The target is a DUF2591 domain-containing protein from Rhizobium, possibly a single domain of it: MNIVDVIKDLNSANEGTRVLDEQLAQLLGWARRTKSLSDVSKGEKKAKEPWHSGDSPDPRKVPFYTSNLGHAFQFAEELCPRARLGSSWEDRRGSARINDDRYVQAATPQIALCIAALMTAMRGGLFSQPSS

The starting binder is a nanobody of 124 residues, numbered sequentially along the chain rather than by an antibody scheme: QVQLQESGGGLVQAGGSLRLSCTVSGRTASNNVRGWFRQAAGKGREFVAAMNWGNGDTYHTDSVKGRFTISKDSAKNTMYLQMNSLKPEDTAVYYCAHADLPFLTPLPELYDNWGQGTQVTVSS

Computed backbone of the complex, before any changes:
């Protein structure tokens, strides 16, 4: 999964989805948890809270990055620490800005903010290809 | 699908002017962005300028601001780059690019379709 594909999926979306939230979480280093023996002994078909952050074994629920504005700001803060962040509705579309960068538009403020954060991270060398 | 063709490149003396054209064929979204990038020998692809085709907003990189002007002819589906006060450091292959995005971006990775490029050489 690459950052450009995620940006394009966000741009195409009319509303937030759990699929988009999971894609954003994966870019932050979340990993899908393997079903544990505890989950099997309880007769569950799949692991409870199927994700965890980084190397931590603790199960966690992926935040609603693309549908909850607070979670979208959390995503942007995690990806762009100490950045100035703004997001709003403008003419029935979402708009977002990070620091003095150009405004990004998308279907909702949450989606616009996520796109802006990813673009800022790309410019800062995060997710860059190795230099030759 | 979407295809782009650049023209107008060539050899010009420093201080001279040149106008590049980029004609787009194929179906594009009403909100689309078109841009100019350039690549000098041994260097990576550099953003030059972009235009939001719908609202006409433009964005130029600092090194060309005031010298290069991006414009359009909607009837011909053609974007132009007017390059004035050319310098030897403007020597490069110039590419036009397109993406169905509602916002301007200097990131080449976000453009889906690219032309073949046209050489601009500025002699001292």
């Amino acid at each position: 999964m690459n950052i450009v594909d995620v940006i394009k999926d966000l741009n195409s979306a009319n509303e937030g989805t759990r699929v988009l939230d999971e894609q954003l979480a994966q870019l932050l280093g979340w990993a899908r948890r393997t079903k544990s023996l505890s989950d099997v002994s309880k007769g569950e078909k799949k692991a409870k809270e199927p994700w965890h952050s980084g190397d931590s074994p603790d199960p966690r629920k992926v935040p609603f990055y693309t549908s909850n504005l607070g979670h979208a700001f959390q995503f942007a803060e995690e990806l762009c620490p100490r950045a100035r962040l703004g997001s709003s509705w403008e003419d029935r579309r979402g708009s977002a800005r990070i620091n003095d960068d150009r405004y990004v538009q998308a279907a909702t403020p949450q989606i616009a903010l996520c796109i802006a954060a990813l673009m800022t991270a790309m410019r800062g060398g995060l997710f860059s290809q190795p230099s030759s | 699908q979407v295809q782009l063709q650049e023209s107008g490149g060539g050899l010009v003396q420093a201080g001279g002017s040149l106008r590049l054209s980029c004609t787009v064929s194929g179906r594009t979204a009403s909100n689309n962005v078109r841009g100019w990038f350039r690549q000098a020998a041994g260097k990576g692809r550099e953003f030059v300028a972009a235009m939001n085709w719908g609202n006409g907003d433009t964005y130029h990189t600092d090194s060309v601001k005031g010298r290069f002007t991006i414009s359009k002819d909607s009837a011909k589906n053609t974007m132009y780059l007017q390059m004035n006060s050319l310098k030897p450091e403007d020597t490069a292959v110039y590419y036009c690019a397109h993406a169905d995005l509602p916002f301007l971006t200097p990131l080449p990775e976000l453009y889906d379709n690219w032309g073949q490029g046209t050489q601009v050489t500025v002699s001292s």

The site on the target combines helix and strand. Helices supply Val4, Ile7, Lys8, Asn11 and Ser12, along with Ile115, Met119, Met122 and Arg123. Strands supply Arg93, Val104, Gln105 and Ala106, while Ala13 and Arg102 lie in loops. All structures and binding effects described here are computed, and none has been tested by experiment.

The nanobody binds mainly through its CDR3 loop. Its Phe103, Leu107, Glu109 and Leu110 cover a largely nonpolar patch around target Met119, while its Asp100 and Leu101 meet target Asn11. Binder Asp112 forms a salt bridge with target Lys8, and binder Leu104 joins Tyr59 of CDR2 against target Arg102. Every substitution below is in CDR3 and is made on the best design so far.

## E109I

Predicted binding is sharply reduced by E109I. In the starting design, binder Glu109 packs against target Met122, so a hydrophobic replacement might seem a natural fit. However, the variant has no reliably modeled binding mode, leaving no new contacts to interpret. Isoleucine removes a charge and branches close to the backbone, and either change could disturb the loop. Glu109 stays.

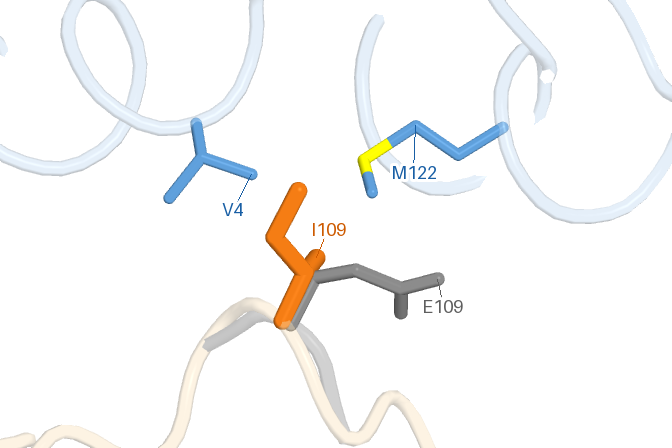
E109I near target Val4 and Met122, with the variant laid onto the earlier design's pose; the old side chain is gray, the new one orange and the target's residues blue. Throughout, dashed lines are the polar contacts of just the one model drawn; the description keeps to bonds found in a majority of the models.

## L101F

L101F is predicted to be severely damaging. Binder Leu101 rests against target Asn11, whereas the phenylalanine variant cannot be placed on the target with confidence. A rigid aromatic ring may be too bulky beside this helix, though without a dependable structure that remains a guess. Leu101 is kept.

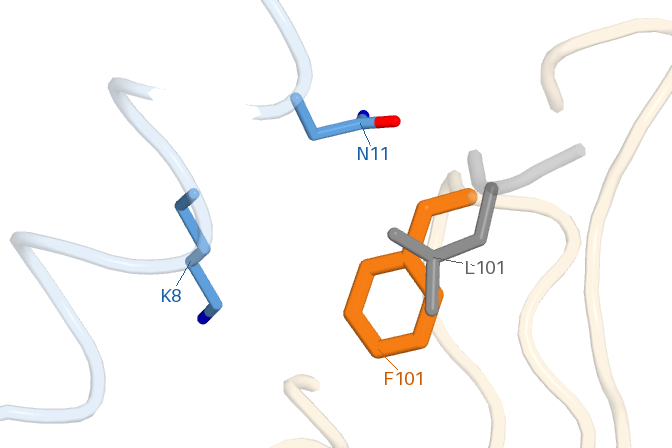
L101F, with target Lys8 and Asn11.

## D100T

With D100T, predicted binding is weaker. Binder Asp100 hydrogen-bonds to target Asn11 through its backbone, and threonine does the same, so the contacts do not explain the loss. The negative charge may matter, or threonine's branched side chain may suit the loop's conformation less well. The starting design remains the best so far.

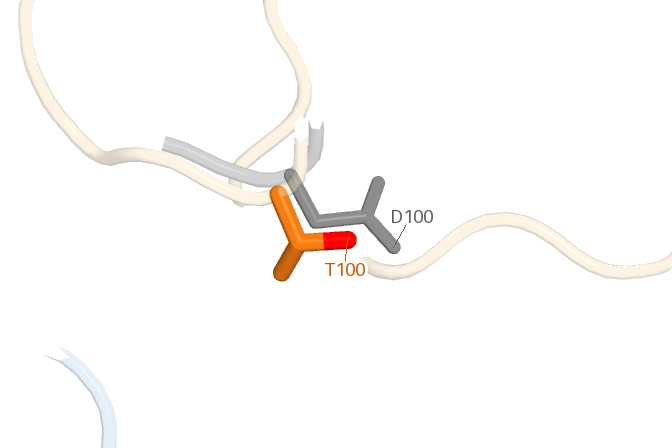
D100T, with no target residue close enough to be drawn.

## L110V

L110V leaves predicted binding essentially unchanged. Binder Leu110 reaches target Val4, Ile7 and Met119, and its backbone hydrogen-bonds to target Lys8. The shorter valine retains that bond and the contact with Val4 but no longer reaches Ile7 or Met119. The binder also adopts a different pose, so this result does not show that those contacts are dispensable in the original arrangement. The substitution is not adopted.

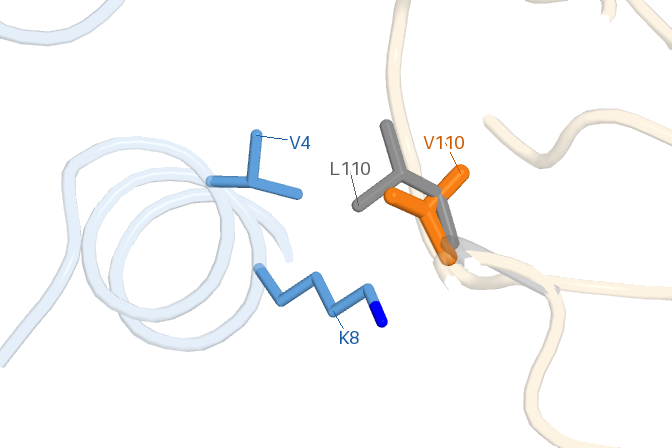
L110V beside target Val4 and Lys8, with the old binder laid onto the new pose.

## P106D

Predicted binding is improved by P106D. Binder Pro106 has no consistent contact with the target, while aspartate forms a salt bridge with target Arg123. The gain plausibly comes from giving this positive charge, at the edge of the nonpolar patch, a negative partner without sacrificing an existing contact at position 106. This variant becomes the best design so far.

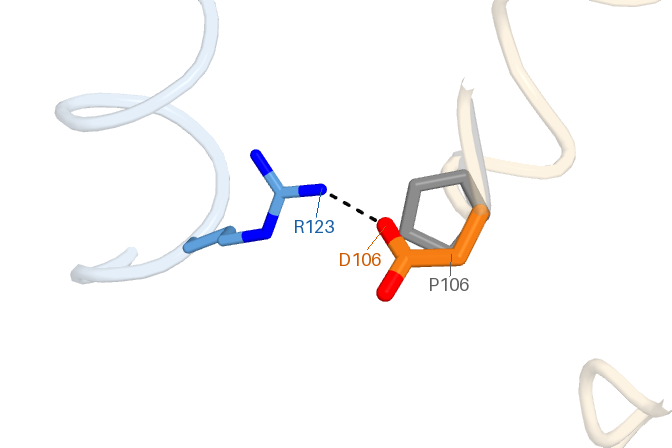
P106D, with target Arg123.

## L107F with Asp106 in place

L107F is predicted to be tolerated, with no clear gain. In the best design so far, binder Leu107 lies against target Met119 and Met122. Phenylalanine keeps both and extends to target Arg123. Elsewhere, binder Tyr59 gains a hydrogen bond to target Arg102, but binder Glu109 loses contact with Met122. These changes may roughly cancel, and leucine is retained.

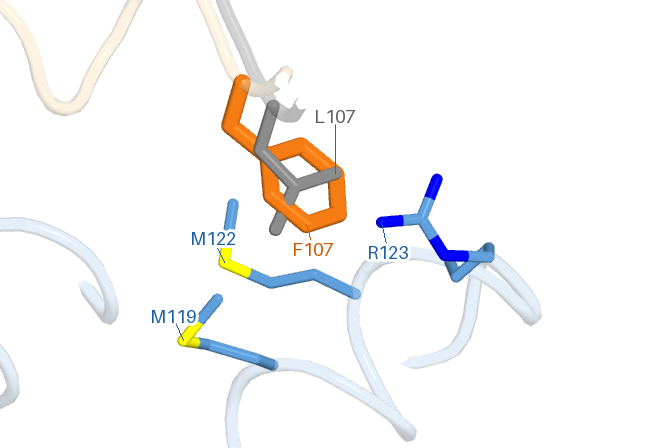
L107F among target Met119, Met122 and Arg123.

## F103L with Asp106 in place

F103L is expected to reduce affinity. The ring of binder Phe103 spans target Val104, Ile115 and Met119, linking strand to helix. Leucine is also hydrophobic but reaches only Met119. The backbone hydrogen bonds from binder Asp100 to target Asn11 and from binder Leu110 to target Lys8 disappear too, suggesting that the ring helps seat the whole loop. Phe103 stays.

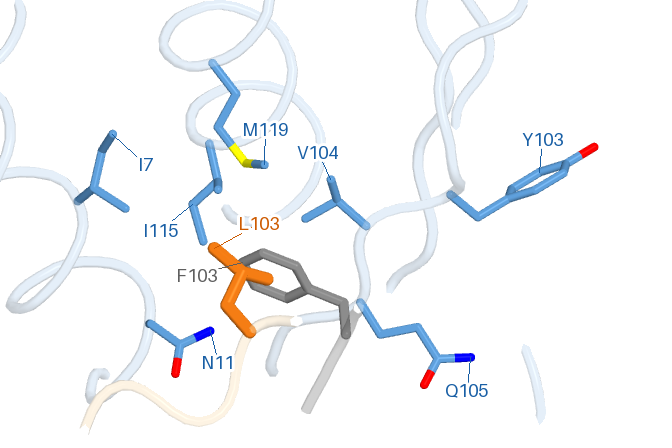
F103L, with surrounding target residues including Val104, Ile115 and Met119.

## P102K

P102K gives stronger predicted binding. Binder Pro102 only grazes target Asn11, Arg93 and Gln105. Lysine hydrogen-bonds to Asn11 through its own backbone, bonds to the backbone of Asn11, and packs against target Arg93 and Ala106. Neighboring binder Phe103 now touches Asn11 as well.

Proline has no backbone NH to donate and restricts the shape of the chain. Replacing it with a long, flexible residue may therefore let the loop settle more closely around Asn11. The best design so far now carries P102K/P106D.

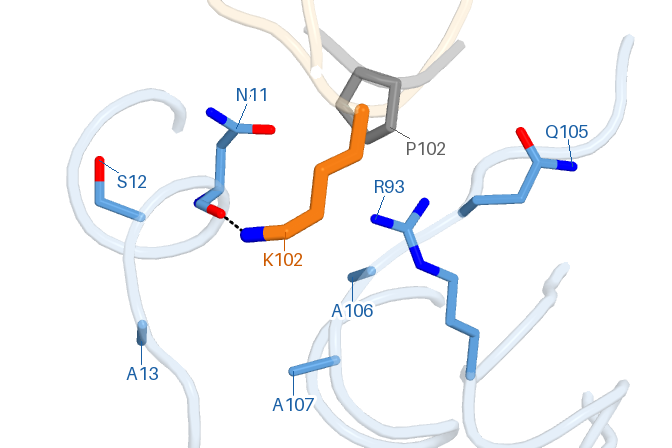
P102K, with nearby target residues including Asn11, Arg93 and Ala106.

## K102R

Predicted binding is about the same after K102R. Arginine preserves lysine's hydrogen bonds with target Asn11 and its packing against target Ala106. It adds bonds to target Asn14 and the backbone of target Ala13, and it exchanges packing on target Arg93 for target Ala107. The extra bonds bring no evident benefit, perhaps because exposed polar groups can bond to water just as well. Lys102 is kept.

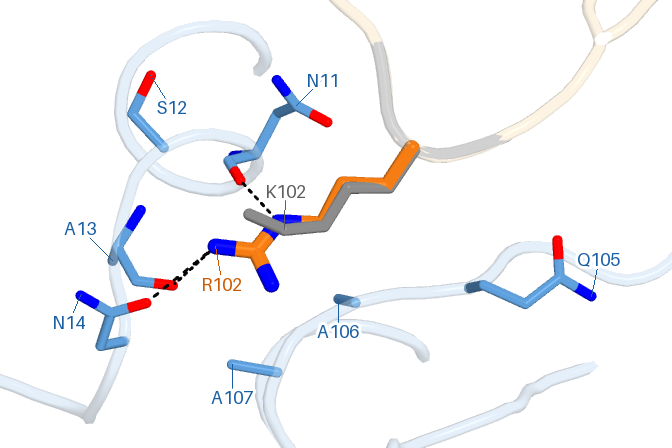
K102R, with nearby target residues including Asn11, Ala13, Asn14, Ala106 and Ala107.

## D100E

D100E is predicted to be neutral. Binder Glu100 makes the same backbone hydrogen bond to target Asn11 as aspartate does. Taken with the threonine variant, this suggests that a negative charge, or the absence of branching next to the backbone, matters more than side-chain length. Aspartate remains in place.

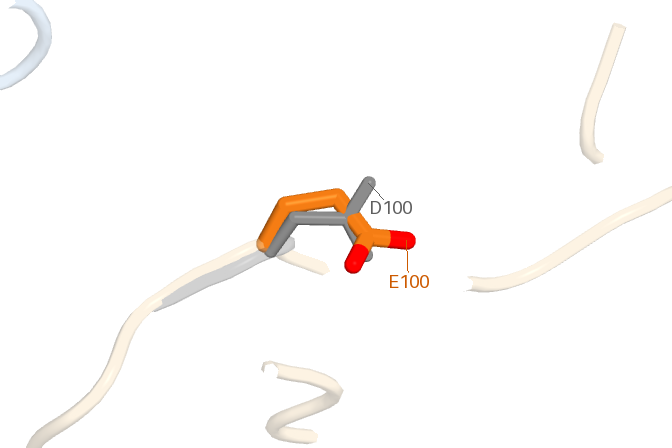
D100E, with no target residue near enough to appear.

## L107F with Lys102 and Asp106 in place

In this background, L107F leaves predicted binding effectively unchanged. Binder Leu107 now contacts target Met119, Met122 and Arg123, and phenylalanine covers the same residues. Meanwhile, binder Glu109 loses Met122, and binder Leu110 loses target Val4 and Met119. The larger ring seems to fit at some expense to its neighbors' packing, and it is not carried forward.

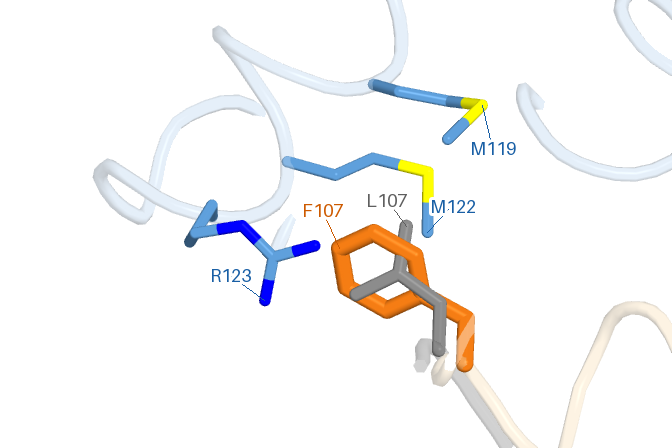
L107F in the P102K/P106D design, with target Met119, Met122 and Arg123.

## F103L with Lys102 and Asp106 in place

Here F103L makes predicted binding much weaker. Binder Phe103 touches target Asn11, Val104, Ile115 and Met119, but leucine retains only Ile115 and Met119. The backbone hydrogen bonds of binder Asp100 and Leu110 are again lost, as is the bond from binder Lys102 to the backbone of Asn11. The penalty may be greater this time because the contacts gained with Lys102 also depend on the ring. Phenylalanine is retained.

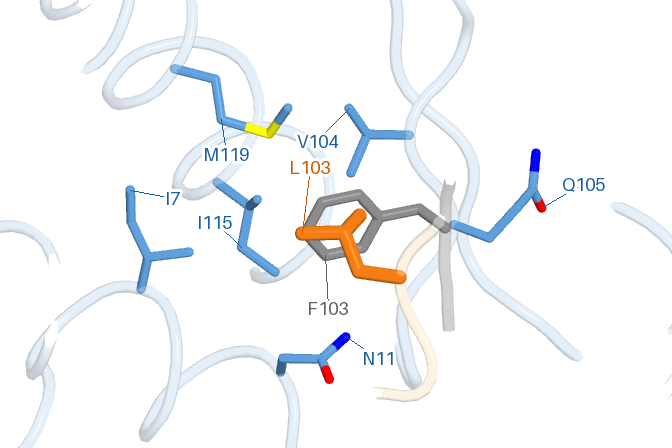
F103L in the P102K/P106D design, with target residues including Asn11, Val104, Ile115 and Met119.

## K102Q

K102Q is expected to have little effect on affinity. Like lysine, glutamine hydrogen-bonds with target Asn11 and packs against target Ala106. It also touches target Gln105 and engages target Arg93 through hydrogen bonds instead of packing. Since a neutral residue does about as well as lysine or arginine, positive charge is unlikely to explain the advantage over proline. The bonds with Asn11, which they all share, are a likelier cause. Lys102 stays.

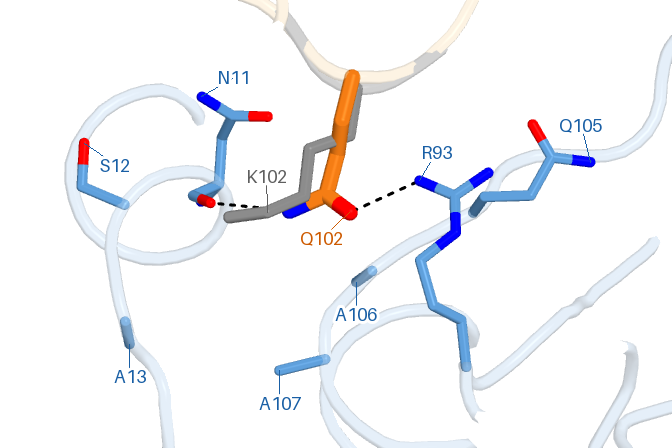
K102Q, with nearby target residues including Asn11, Arg93, Gln105 and Ala106.

## L101V

Predicted binding is reduced with L101V. In the best design so far, binder Leu101 packs against target Lys8 and Asn11. Valine still touches both, although binder Leu107 loses contact with target Arg123, so the contacts offer only a partial explanation. With both a larger and a smaller residue faring worse, this position appears sensitive to size and shape. Leucine is kept.

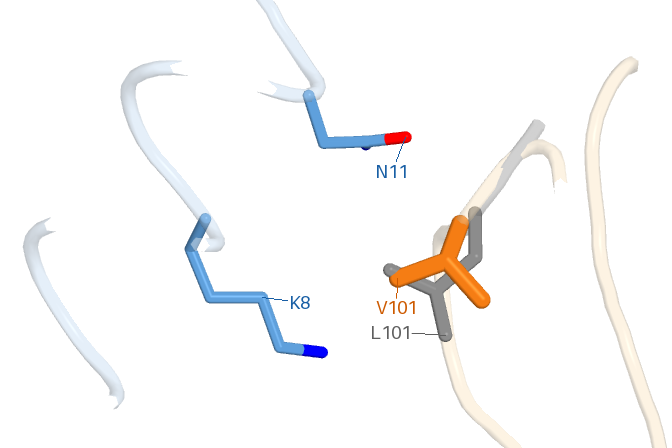
L101V, with target Lys8 and Asn11.

## F103Y

F103Y is expected to reduce affinity greatly. Compared with phenylalanine, binder Tyr103 gains a hydrogen bond to target Asn11 and contact with target Gln105. It keeps its packing on target Asn11, Val104 and Met119 but loses target Ile115. Around it, binder Asp100 loses its backbone bond to Asn11, binder Lys102 loses its bond to that residue's backbone, and binder Leu101 leaves target Lys8. Accommodating the hydroxyl probably shifts the ring and unsettles the loop, costing more than the new bond returns. Phe103 remains.

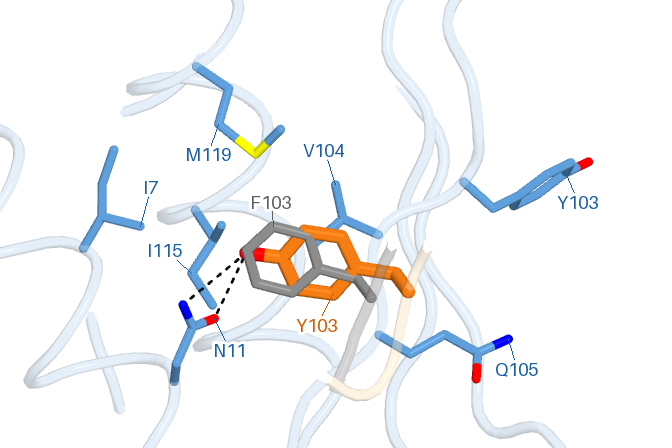
F103Y, with surrounding target residues including Asn11, Val104, Gln105, Ile115 and Met119.

## D106E

D106E is predicted to be tolerated without improving binding. Glutamate preserves aspartate's salt bridge with target Arg123, though binder Leu107 no longer packs against that arginine. The charge appears to matter more than the exact reach, plausibly because arginine is flexible enough to meet either acid. Asp106 is kept.

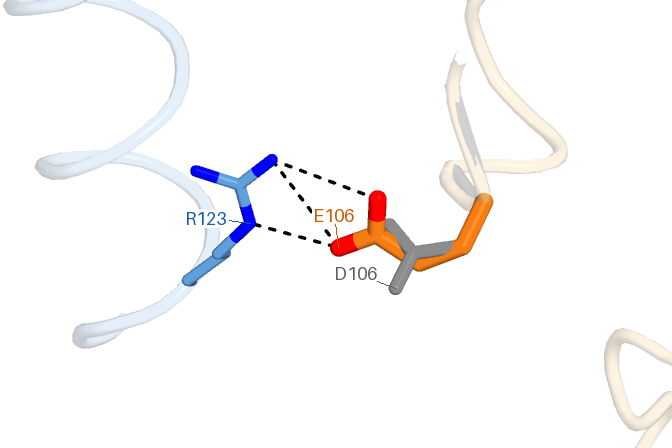
D106E, with target Arg123.

## The final design and the target's preferences

The best design overall carries P102K/P106D. Its predicted binding is much stronger than that of the starting nanobody, and its interface is modeled with confidence.

Its sequence is: QVQLQESGGGLVQAGGSLRLSCTVSGRTASNNVRGWFRQAAGKGREFVAAMNWGNGDTYHTDSVKGRFTISKDSAKNTMYLQMNSLKPEDTAVYYCAHADLKFLTDLPELYDNWGQGTQVTVSS

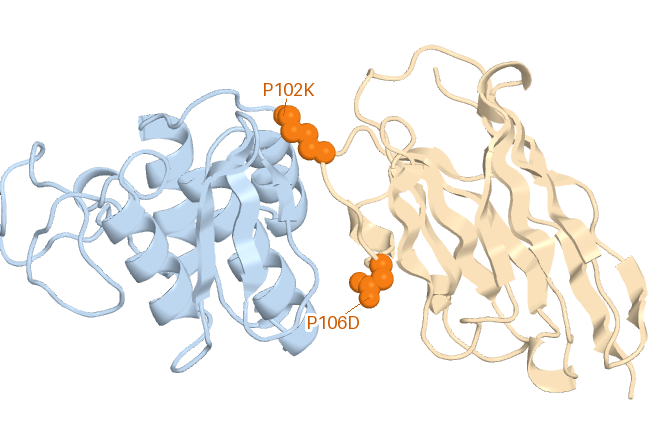
The whole final complex, with the target pale blue, the binder pale orange and the side chains introduced by P102K/P106D as orange spheres.

The predictions favor a CDR3 anchored by phenylalanine at position 103, against target Val104, Ile115 and Met119. Around target Asn11, they favor aspartate or glutamate at binder position 100, leucine at 101, and a long polar residue at 102, where lysine, arginine and glutamine perform similarly. At binder position 106, they favor either acidic residue to pair with target Arg123.

The packing around target Met119 and Met122 appears more forgiving. Binder position 107 accepts leucine or phenylalanine, and 110 accepts leucine or, with a changed pose, valine. Binder Tyr59, Leu104 and Asp112 also contact the target but were never varied, so their importance is unknown.

The predictions argue against leucine or tyrosine at binder position 103, phenylalanine or valine at 101, threonine at 100, isoleucine in place of Glu109, and a return to proline at 102 or 106. Overall, they favor adding polar partners where the loop makes little contact, while preserving the central aromatic ring and the backbone hydrogen bonds around it.